# Recognition of a Bacillota metal uptake system lipoprotein by a minibinder

The target is a metal uptake system lipoprotein from Bacillota.

Target sequence: MNVKEQKAYIKEGSNTIYTMMISSGLDQTKDDATPKGSFYVEPERGEWFFSEGYQEGAEYWVSWKNHGEFLFHSVPMTKDQKVIKTEAEKLGTKASHGCIRLTIPDAKWVFENIPEHTKVVIS

Starting binder: SVIEEIDKLKEEFKKLREEKKELLKKMIKKDPEIANEVLGLIQDIRFYLKELNKAKDAGALSKKEKKDFEKALKKLRKKFKELVKAAQ

Backbone model:
Amino acid sequence: MNVKEQKAYIKEGSNTIYTMMISSGLDQTKDDATPKGSFYVEPERGEWFFSEGYQEGAEYWVSWKNHGEFLFHSVPMTKDQKVIKTEAEKLGTKASHGCIRLTIPDAKWVFENIPEHTKVVIS
Amino acid sequence: SVIEEIDKLKEEFKKLREEKKELLKKMIKKDPEIANEVLGLIQDIRFYLKELNKAKDAGALSKKEKKDFEKALKKLRKKFKELVKAAQ
Repeated sequence: MNVKEQKAYIKEGSNTIYTMMISSGLDQTKDDATPKGSFYVEPERGEWFFSEGYQEGAEYWVSWKNHGEFLFHSVPMTKDQKVIKTEAEKLGTKASHGCIRLTIPDAKWVFENIPEHTKVVIS
Repeated sequence: SVIEEIDKLKEEFKKLREEKKELLKKMIKKDPEIANEVLGLIQDIRFYLKELNKAKDAGALSKKEKKDFEKALKKLRKKFKELVKAAQ
């Protein structure tokens, strides 16, 4: 994960096998910033969630910090599971509330293929 | 003081957050739909804690804002009880 470049590098050993466009948290406040450091993929994952407070949902969430607080997930969606175009268009820039947004296909790939305990480095 | 009131509200939301994380852990294999709803509630609590941090930075919490946060706490507790019952 490179917060400055807004890209995630999927690695096998030292080799980058795939690069994903992402959006990390806004860095104008501490509360929205994506935590930096080394973390590990947690057991919690699922196909959908919606937050009434944020009025945003997402598909294919995978937790990597604090058991449900910090996630990889799709671009934001409405309660009816429709992509919020204004938020989806921000992909590739810092735009989230701390979680890592991915395209829907990339979020699905992470959900299906990245196992628990996979190391997550955010720099 | 206003800061003490904000800190009390934050502690109530944090306590509720930890209870929901325990339910999330139990439900991810048992009932994925309940796990998804619990995750949404965890994200809601993050939202309210951020709003309380903004109020703390401003050093101000109106009577209306305080009531709104207390109402949100009651709603989150009610939804948690409903999800625990549904998980039985």

All structures and binding effects described here are computed estimates that would need confirmation by experiment.

## The first helix and target Glu44 and Glu69

The interface with the target after the binder substitutions Leu24Ala/Lys25Arg/Ile42Leu is plausibly as stable as before. On the binder's first helix, Ala24 gives up most of leucine's contact with target Glu44, while Arg25 settles against target Pro43 and Glu44, perhaps in compensation. On the second helix, Leu42 loses isoleucine's packing against target Glu69. The starting design remains the template, the best design so far, from which each variant is made.

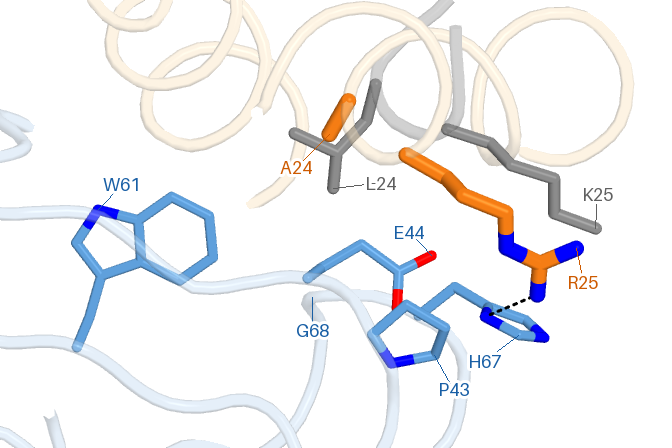
Leu24Ala/Lys25Arg beside target Pro43, Glu44 and Trp61, with old side chains in gray, new ones in orange and target residues in blue. Throughout, dashed lines are the polar contacts of just the one model drawn; the discussion ignores those that don't recur across predictions.

By the calculations, Arg17Leu/Leu24Asp/Phe47Leu appears to compromise binding. Leu17 cannot keep arginine's salt bridge with target Glu69, and Asp24 brings a negative charge close to target Glu44. Leu47 still lies against target Gly53 and Tyr54, though without an aromatic ring. The charge changes seem ill suited to this acidic surface, but any of the three substitutions may contribute.

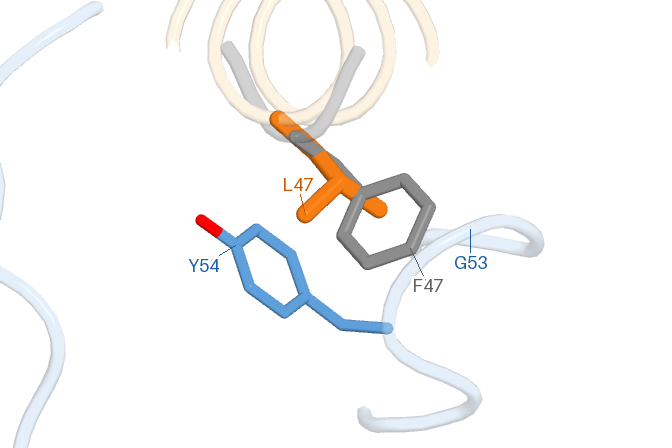
Phe47Leu beside target Gly53 and Tyr54.

## The second helix and the target loops at Asp31 and Tyr54

The predicted effect of Lys21His/Asp44Thr/Phe47Asp is that binding gets much weaker. In the template, Lys21 pairs with target Glu69, Asp44 hydrogen-bonds to target Ser51 and the backbone of target Glu52 and Gly53, and Phe47 covers target Gly53 and Tyr54. All these contacts are put at risk together. The variant cannot be placed reliably on the target, so its own contacts are unknown.

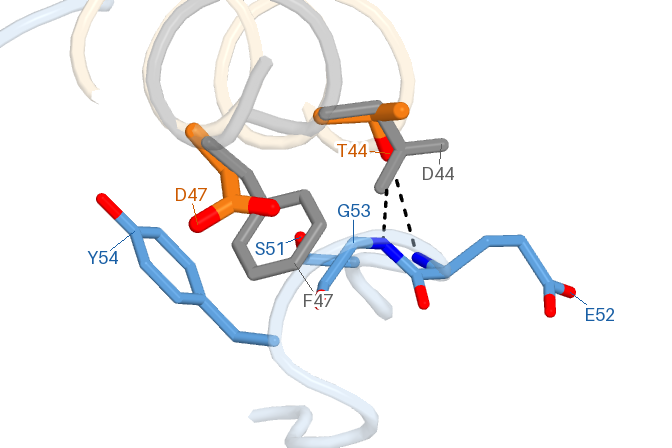
Asp44Thr/Phe47Asp beside target residues Ser51 to Tyr54.

The modelled interface after Phe47Tyr/Lys50Tyr/Phe80His is plausibly more stable. Tyr47 keeps the ring contact with target Gly53 and Tyr54. Tyr50 trades lysine's hydrogen bonds, and its salt bridge with target Asp32, for packing against target Asp31 and His97, which suggests that covering this patch may matter more than pairing charges. His80, on the third helix, makes no lasting contact with the target. This variant becomes the template.

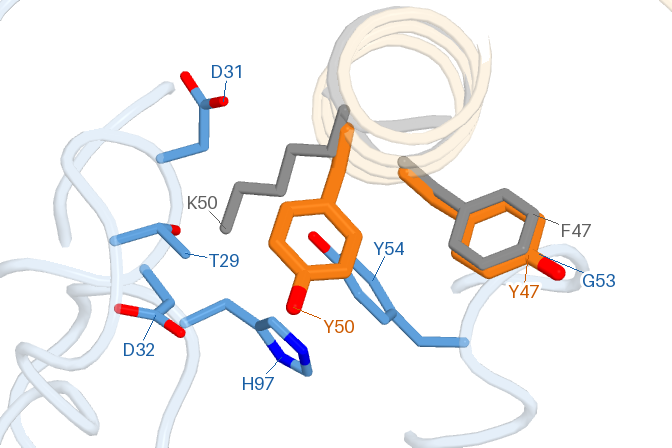
Lys50Tyr/Phe47Tyr beside target Asp31, Gly53, Tyr54 and His97.

In the prediction, Lys26Glu/Ile28Val/Asp68Asn appears to be neutral. Binder positions 26 and 68 do not engage the target before or after the change. The shorter Val28 lets go of target Pro43 but still rests on target Glu44, a loss that seems tolerable. The template is unchanged.

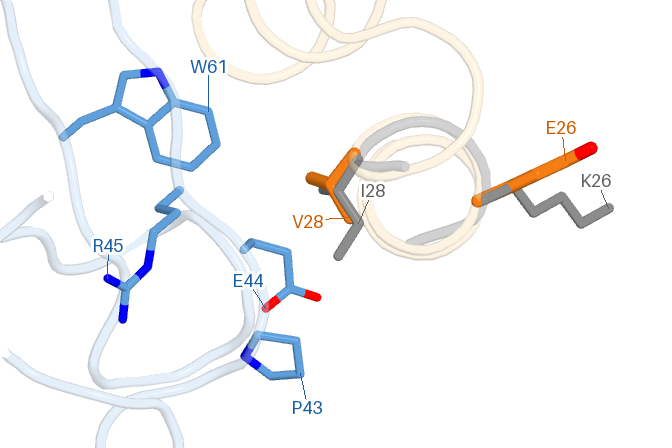
Ile28Val/Lys26Glu with target Pro43, Glu44, Arg45 and Trp61.

## The target's strands and their borders

The expected effect of Leu39Trp/Ile42Asn/Asp44His is that binding gets much weaker. The template's Leu39 sits among target Phe49, Trp61, Gly68 and Leu71, with Ile42 against target Gly68 and Glu69. Tryptophan may be too bulky for that hydrophobic site, and histidine may not reproduce the hydrogen bonds of binder Asp44. No dependable bound arrangement emerges to test either idea.

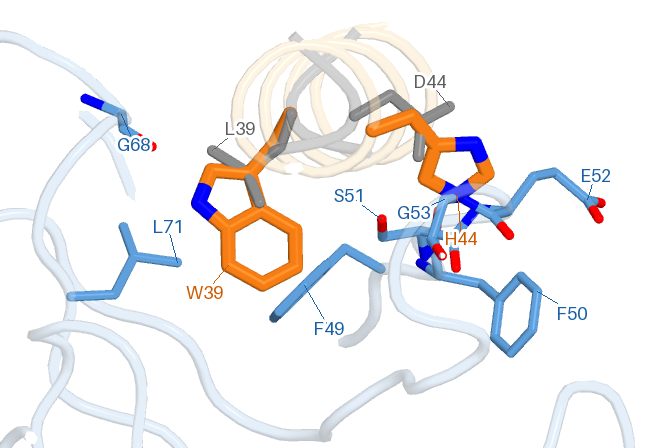
Leu39Trp/Asp44His, laid onto the template's pose, near target Phe49, Ser51, Glu52 and Leu71.

The computed interface after Asp44Lys/Arg46Val/Asn53Tyr is plausibly far less stable. Lys44 reverses the charge of a side chain that hydrogen-bonds to the target backbone. Val46 lacks the group with which arginine bonds to the backbone of target Glu69 and His97, and Tyr53 replaces an asparagine bonded to target Asp31. The variant's position is uncertain, so disruption of this polar network is only an inference.

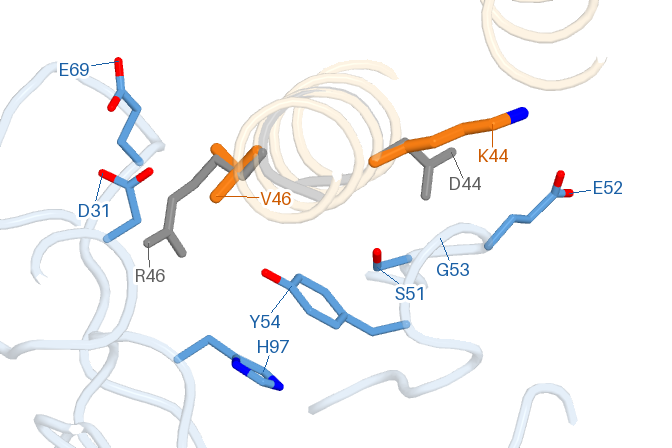
Arg46Val/Asp44Lys with target Ser51, Glu52, Glu69 and His97.

By the calculations, Leu24Phe/Ile42Val/Tyr47Gln appears to compromise binding severely. Yet Phe24 keeps its contact with target Glu44 and adds target Trp61 and His67, Val42 loses target Gly68 but holds target Glu69, and Gln47 still meets target Gly53 and Tyr54. The contacts do not explain so large a decline, although the missing ring at binder position 47 is one candidate.

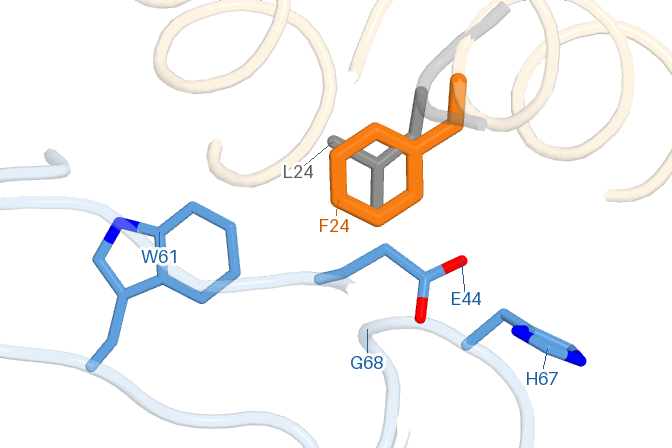
Leu24Phe beside target Glu44, Trp61, His67 and Gly68.

The predicted effect of Ala35Lys/Leu39Val/Tyr50Phe is that binding gets weaker. Where alanine only grazes target Trp61, Lys35 lies against it and hydrogen-bonds to the backbone of target Arg45. However, Val39 no longer reaches target Gly68 and Leu71, and Phe50 loses target His97. A less completely filled hydrophobic site may be part of what outweighs the new contacts.

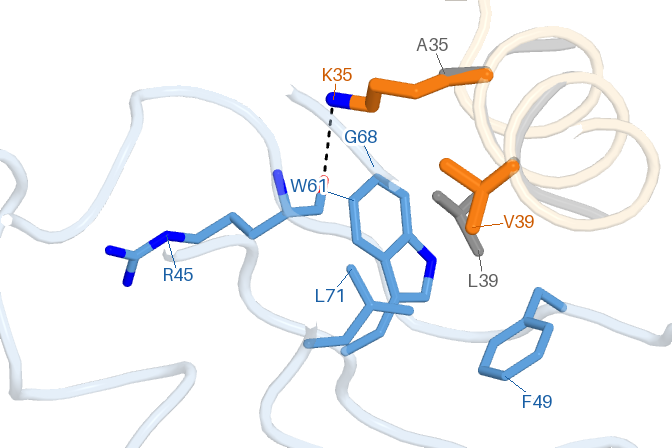
Leu39Val/Ala35Lys with target Arg45, Phe49, Trp61, Gly68 and Leu71.

The modelled interface after Gly40Gln/Arg46Phe/Tyr47Phe is plausibly less stable. Gln40 gains contact with target Phe50, and Phe47 packs much as tyrosine does. Phe46 lies among target Tyr54, Glu69, Phe70 and His97 but cannot make arginine's hydrogen bonds to the backbone, and packing may be a poor replacement for them. Elsewhere, binder Asp57 comes close to the like charge of target Asp31.

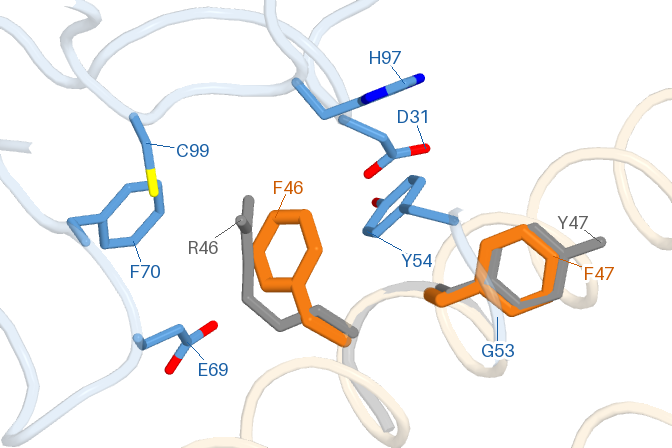
Arg46Phe/Tyr47Phe among target Gly53, Tyr54, Glu69, Phe70 and His97.

In the prediction, Gly40Met/Tyr47Val/Tyr50Gly appears to compromise binding greatly. The binder loses the rings that cover target Gly53, Tyr54, Asp31 and His97, and gains a long side chain where glycine skims target Phe49, Phe50 and Ser51. Gly50 may also loosen the binder's helix. With no trustworthy placement of the variant, the new contacts cannot be read.

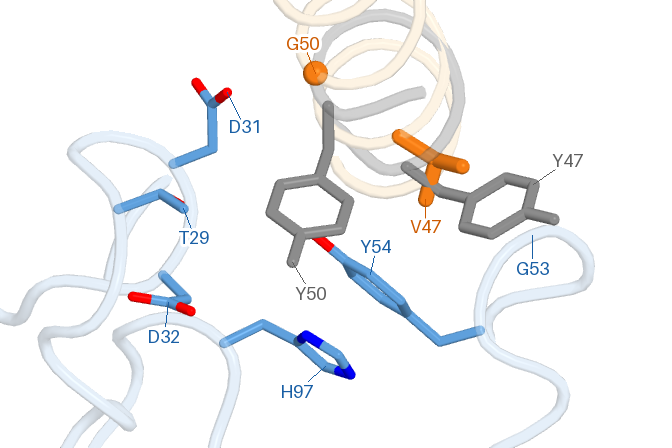
Tyr47Val/Tyr50Gly with target Asp31, Gly53, Tyr54 and His97.

The expected effect of Asp44Leu/Tyr47Gly/Lys66Arg is that binding gets weaker. Leu44 still touches target Glu52 but forms none of aspartate's hydrogen bonds, and Gly47 hardly reaches target Tyr54. Since Arg66 lies outside the interface, the probable cause is a looser hold on this target loop.

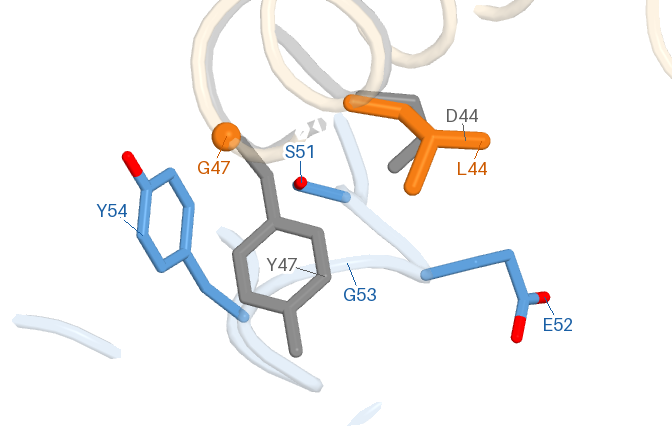
Asp44Leu/Tyr47Gly beside target residues Ser51 to Tyr54.

The computed interface after Lys25Phe/Gly40Tyr/Asn53Phe is plausibly far less stable. The template's Lys25 only brushes target Glu44, but Asn53 makes a hydrogen bond to target Asp31 that phenylalanine cannot. Gly40 faces the target strand around Phe49 and Phe50, where a tyrosine may lack room. Both explanations are tentative, because the variant finds no well-defined position.

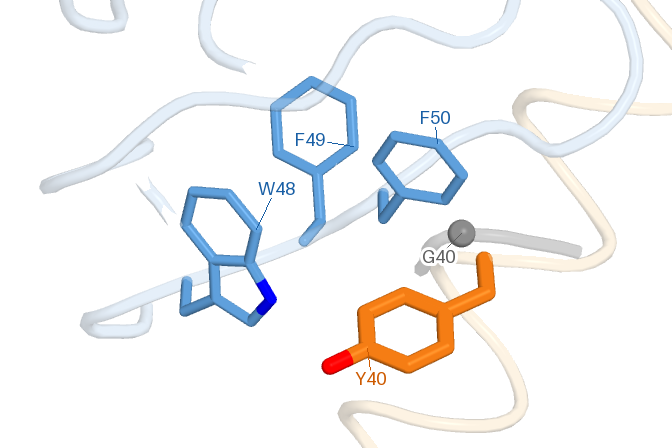
Gly40Tyr beside target Trp48, Phe49 and Phe50.

By the calculations, Lys21Arg/Ile28Val/Leu39Trp appears to compromise binding sharply. The bound geometry is again unresolved. Arg21 preserves the charge that pairs with target Glu69, and Val28 has already appeared in a neutral variant. Suspicion therefore falls on Trp39, which may overfill the site that leucine occupies beside target Phe49 and Trp61, though it is not tested alone.

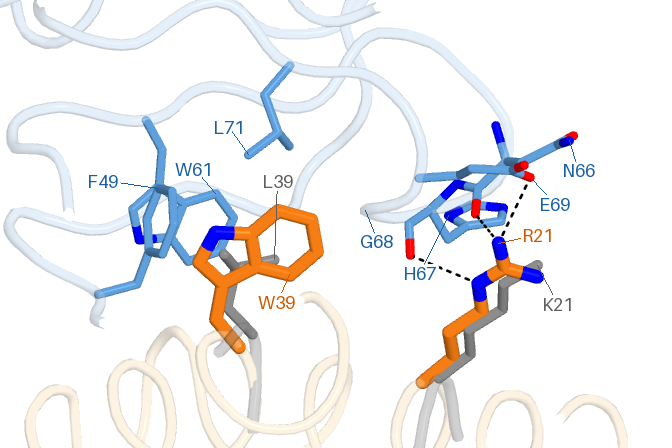
Leu39Trp/Lys21Arg with target Phe49, Trp61, Asn66, Glu69 and Leu71.

## The target's loops and the binder's periphery

The predicted effect of Ile28Val/Asp31Asn/Tyr50Met is that binding gets stronger. Met50 packs against target Asp31 and His97 as tyrosine does, and its flexible chain may fit more easily. Val28 keeps only its contact with target Glu44. The binder's own position 31, in a loop, has no regular target partner, but removing its negative charge could suit an acidic surface. The contacts do not single out a cause, and all three substitutions enter the template.

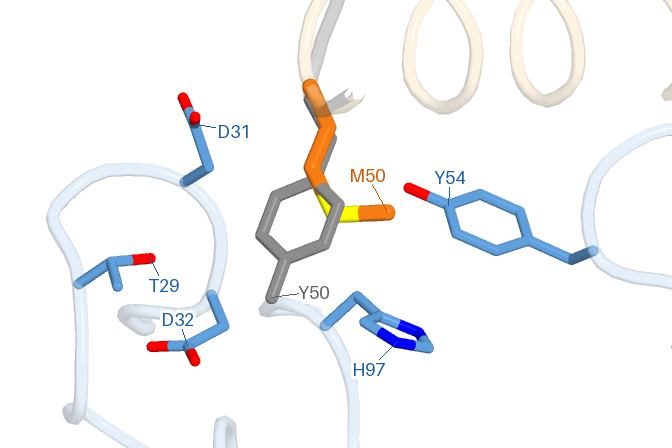
Tyr50Met beside target Asp31, Asp32, Tyr54 and His97.

The modelled interface after Lys30Arg/Glu51Arg/Ala55Leu is plausibly as stable as before. Binder position 30 lies in a loop and positions 51 and 55 on the second helix, all without persistent target contact in either form. A more positive binder is apparently not enough in itself, and the template stays as it is.

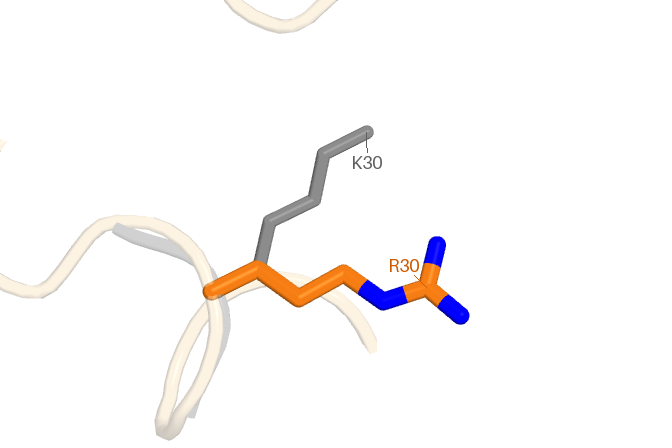
Lys30Arg, with no target residue near enough to be drawn.

In the prediction, Lys30Arg/Tyr47Phe/His80Phe appears to compromise binding. Phe47 retains the packing against target Gly53 and Tyr54, and the other two positions stay clear of the target, so the contacts offer no explanation. Because Arg30 also occurs in a neutral variant, the result points to some value in the Tyr47 hydroxyl, in His80, or in both.

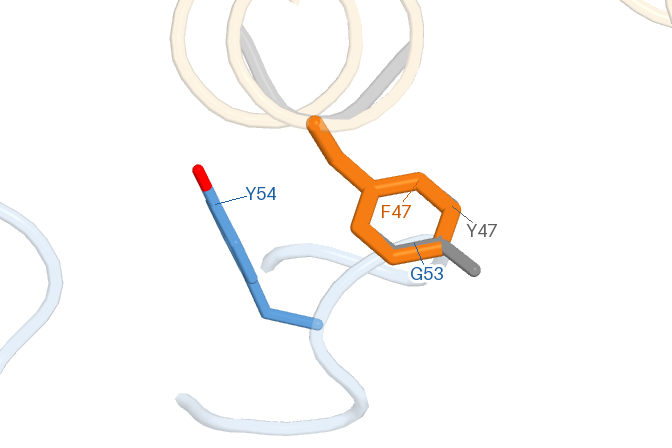
Tyr47Phe beside target Gly53 and Tyr54.

The expected effect of Val28Ala/Asp44Asn/Tyr47Leu is that binding gets much weaker. The contacts change surprisingly little. Ala28 still meets target Glu44, Leu47 still meets target Gly53 and Tyr54, and Asn44 keeps aspartate's hydrogen bonds, losing only the packing against target Glu52. A charged acceptor at binder position 44 or a flat ring at 47 may offer something that these replacements cannot.

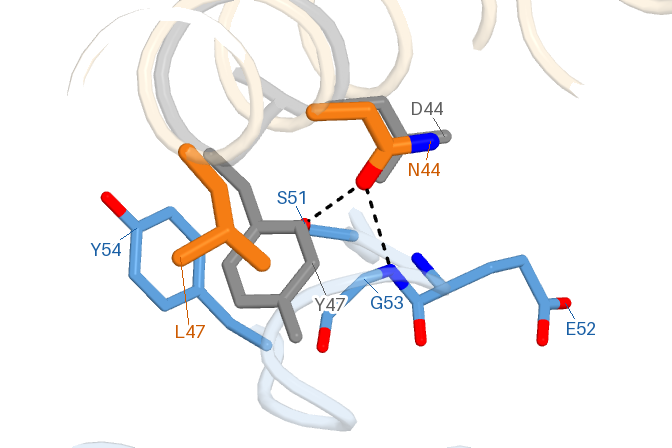
Asp44Asn/Tyr47Leu beside target residues Ser51 to Tyr54.

The computed interface after Lys20Leu/Asp68Asn/Glu82Lys is plausibly more stable. Neither Leu20 on the first helix nor Asn68 and Lys82 on the third make sustained contact with the target, and the same holds for the residues they replace. The gain may be indirect, through helix stability or overall charge. This variant becomes the template.

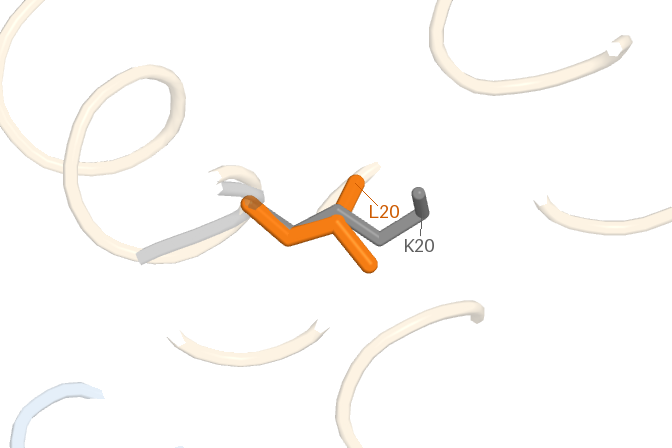
Lys20Leu, with no target residue close enough to appear.

## The interface as a whole

This last template is the best design overall and is predicted to bind far better than the starting one. Relative to the start, it carries Lys20Leu/Ile28Val/Asp31Asn/Phe47Tyr/Lys50Met/Asp68Asn/Phe80His/Glu82Lys.

Final binder: SVIEEIDKLKEEFKKLREELKELLKKMVKKNPEIANEVLGLIQDIRYYLMELNKAKDAGALSKKEKKNFEKALKKLRKKHKKLVKAAQ

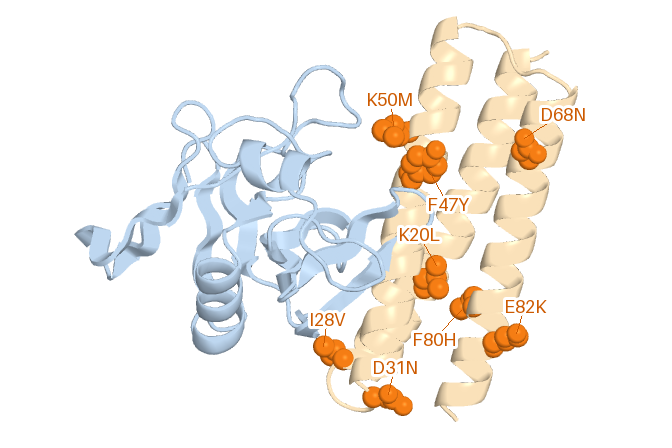
The final complex, with the target in pale blue, the binder in pale orange and the side chains that differ from the start as orange spheres.

The predictions favor a binder whose second helix combines a fitted hydrophobic contact with hydrogen bonds to the target backbone. Leucine suits position 39, among target Phe49, Trp61, Gly68 and Leu71. Aspartate is favored at 44, facing target Ser51 to Gly53, and arginine at 46, bonding to the backbone of target Glu69 and His97. Binder Asn36 and Gln43 also bond to the backbone, though neither is varied, and Asn53 bonds to target Asp31.

Along the same helix, the predictions favor an aromatic ring at 47, preferably tyrosine, over target Gly53 and Tyr54, and a sizeable uncharged residue such as methionine at 50, against target Asp31. On the first helix, Arg17 and Lys21 supply positive charge for target Glu69, while Leu24 and Val28 rest on target Glu44.

The predictions disfavor tryptophan or valine at 39, large side chains in place of Gly40, replacement of Asp44 or Arg46, loss of the ring at 47, and a negative charge beside target Glu44. Because every variant changes several residues together, each of these preferences is an inference from combinations of substitutions.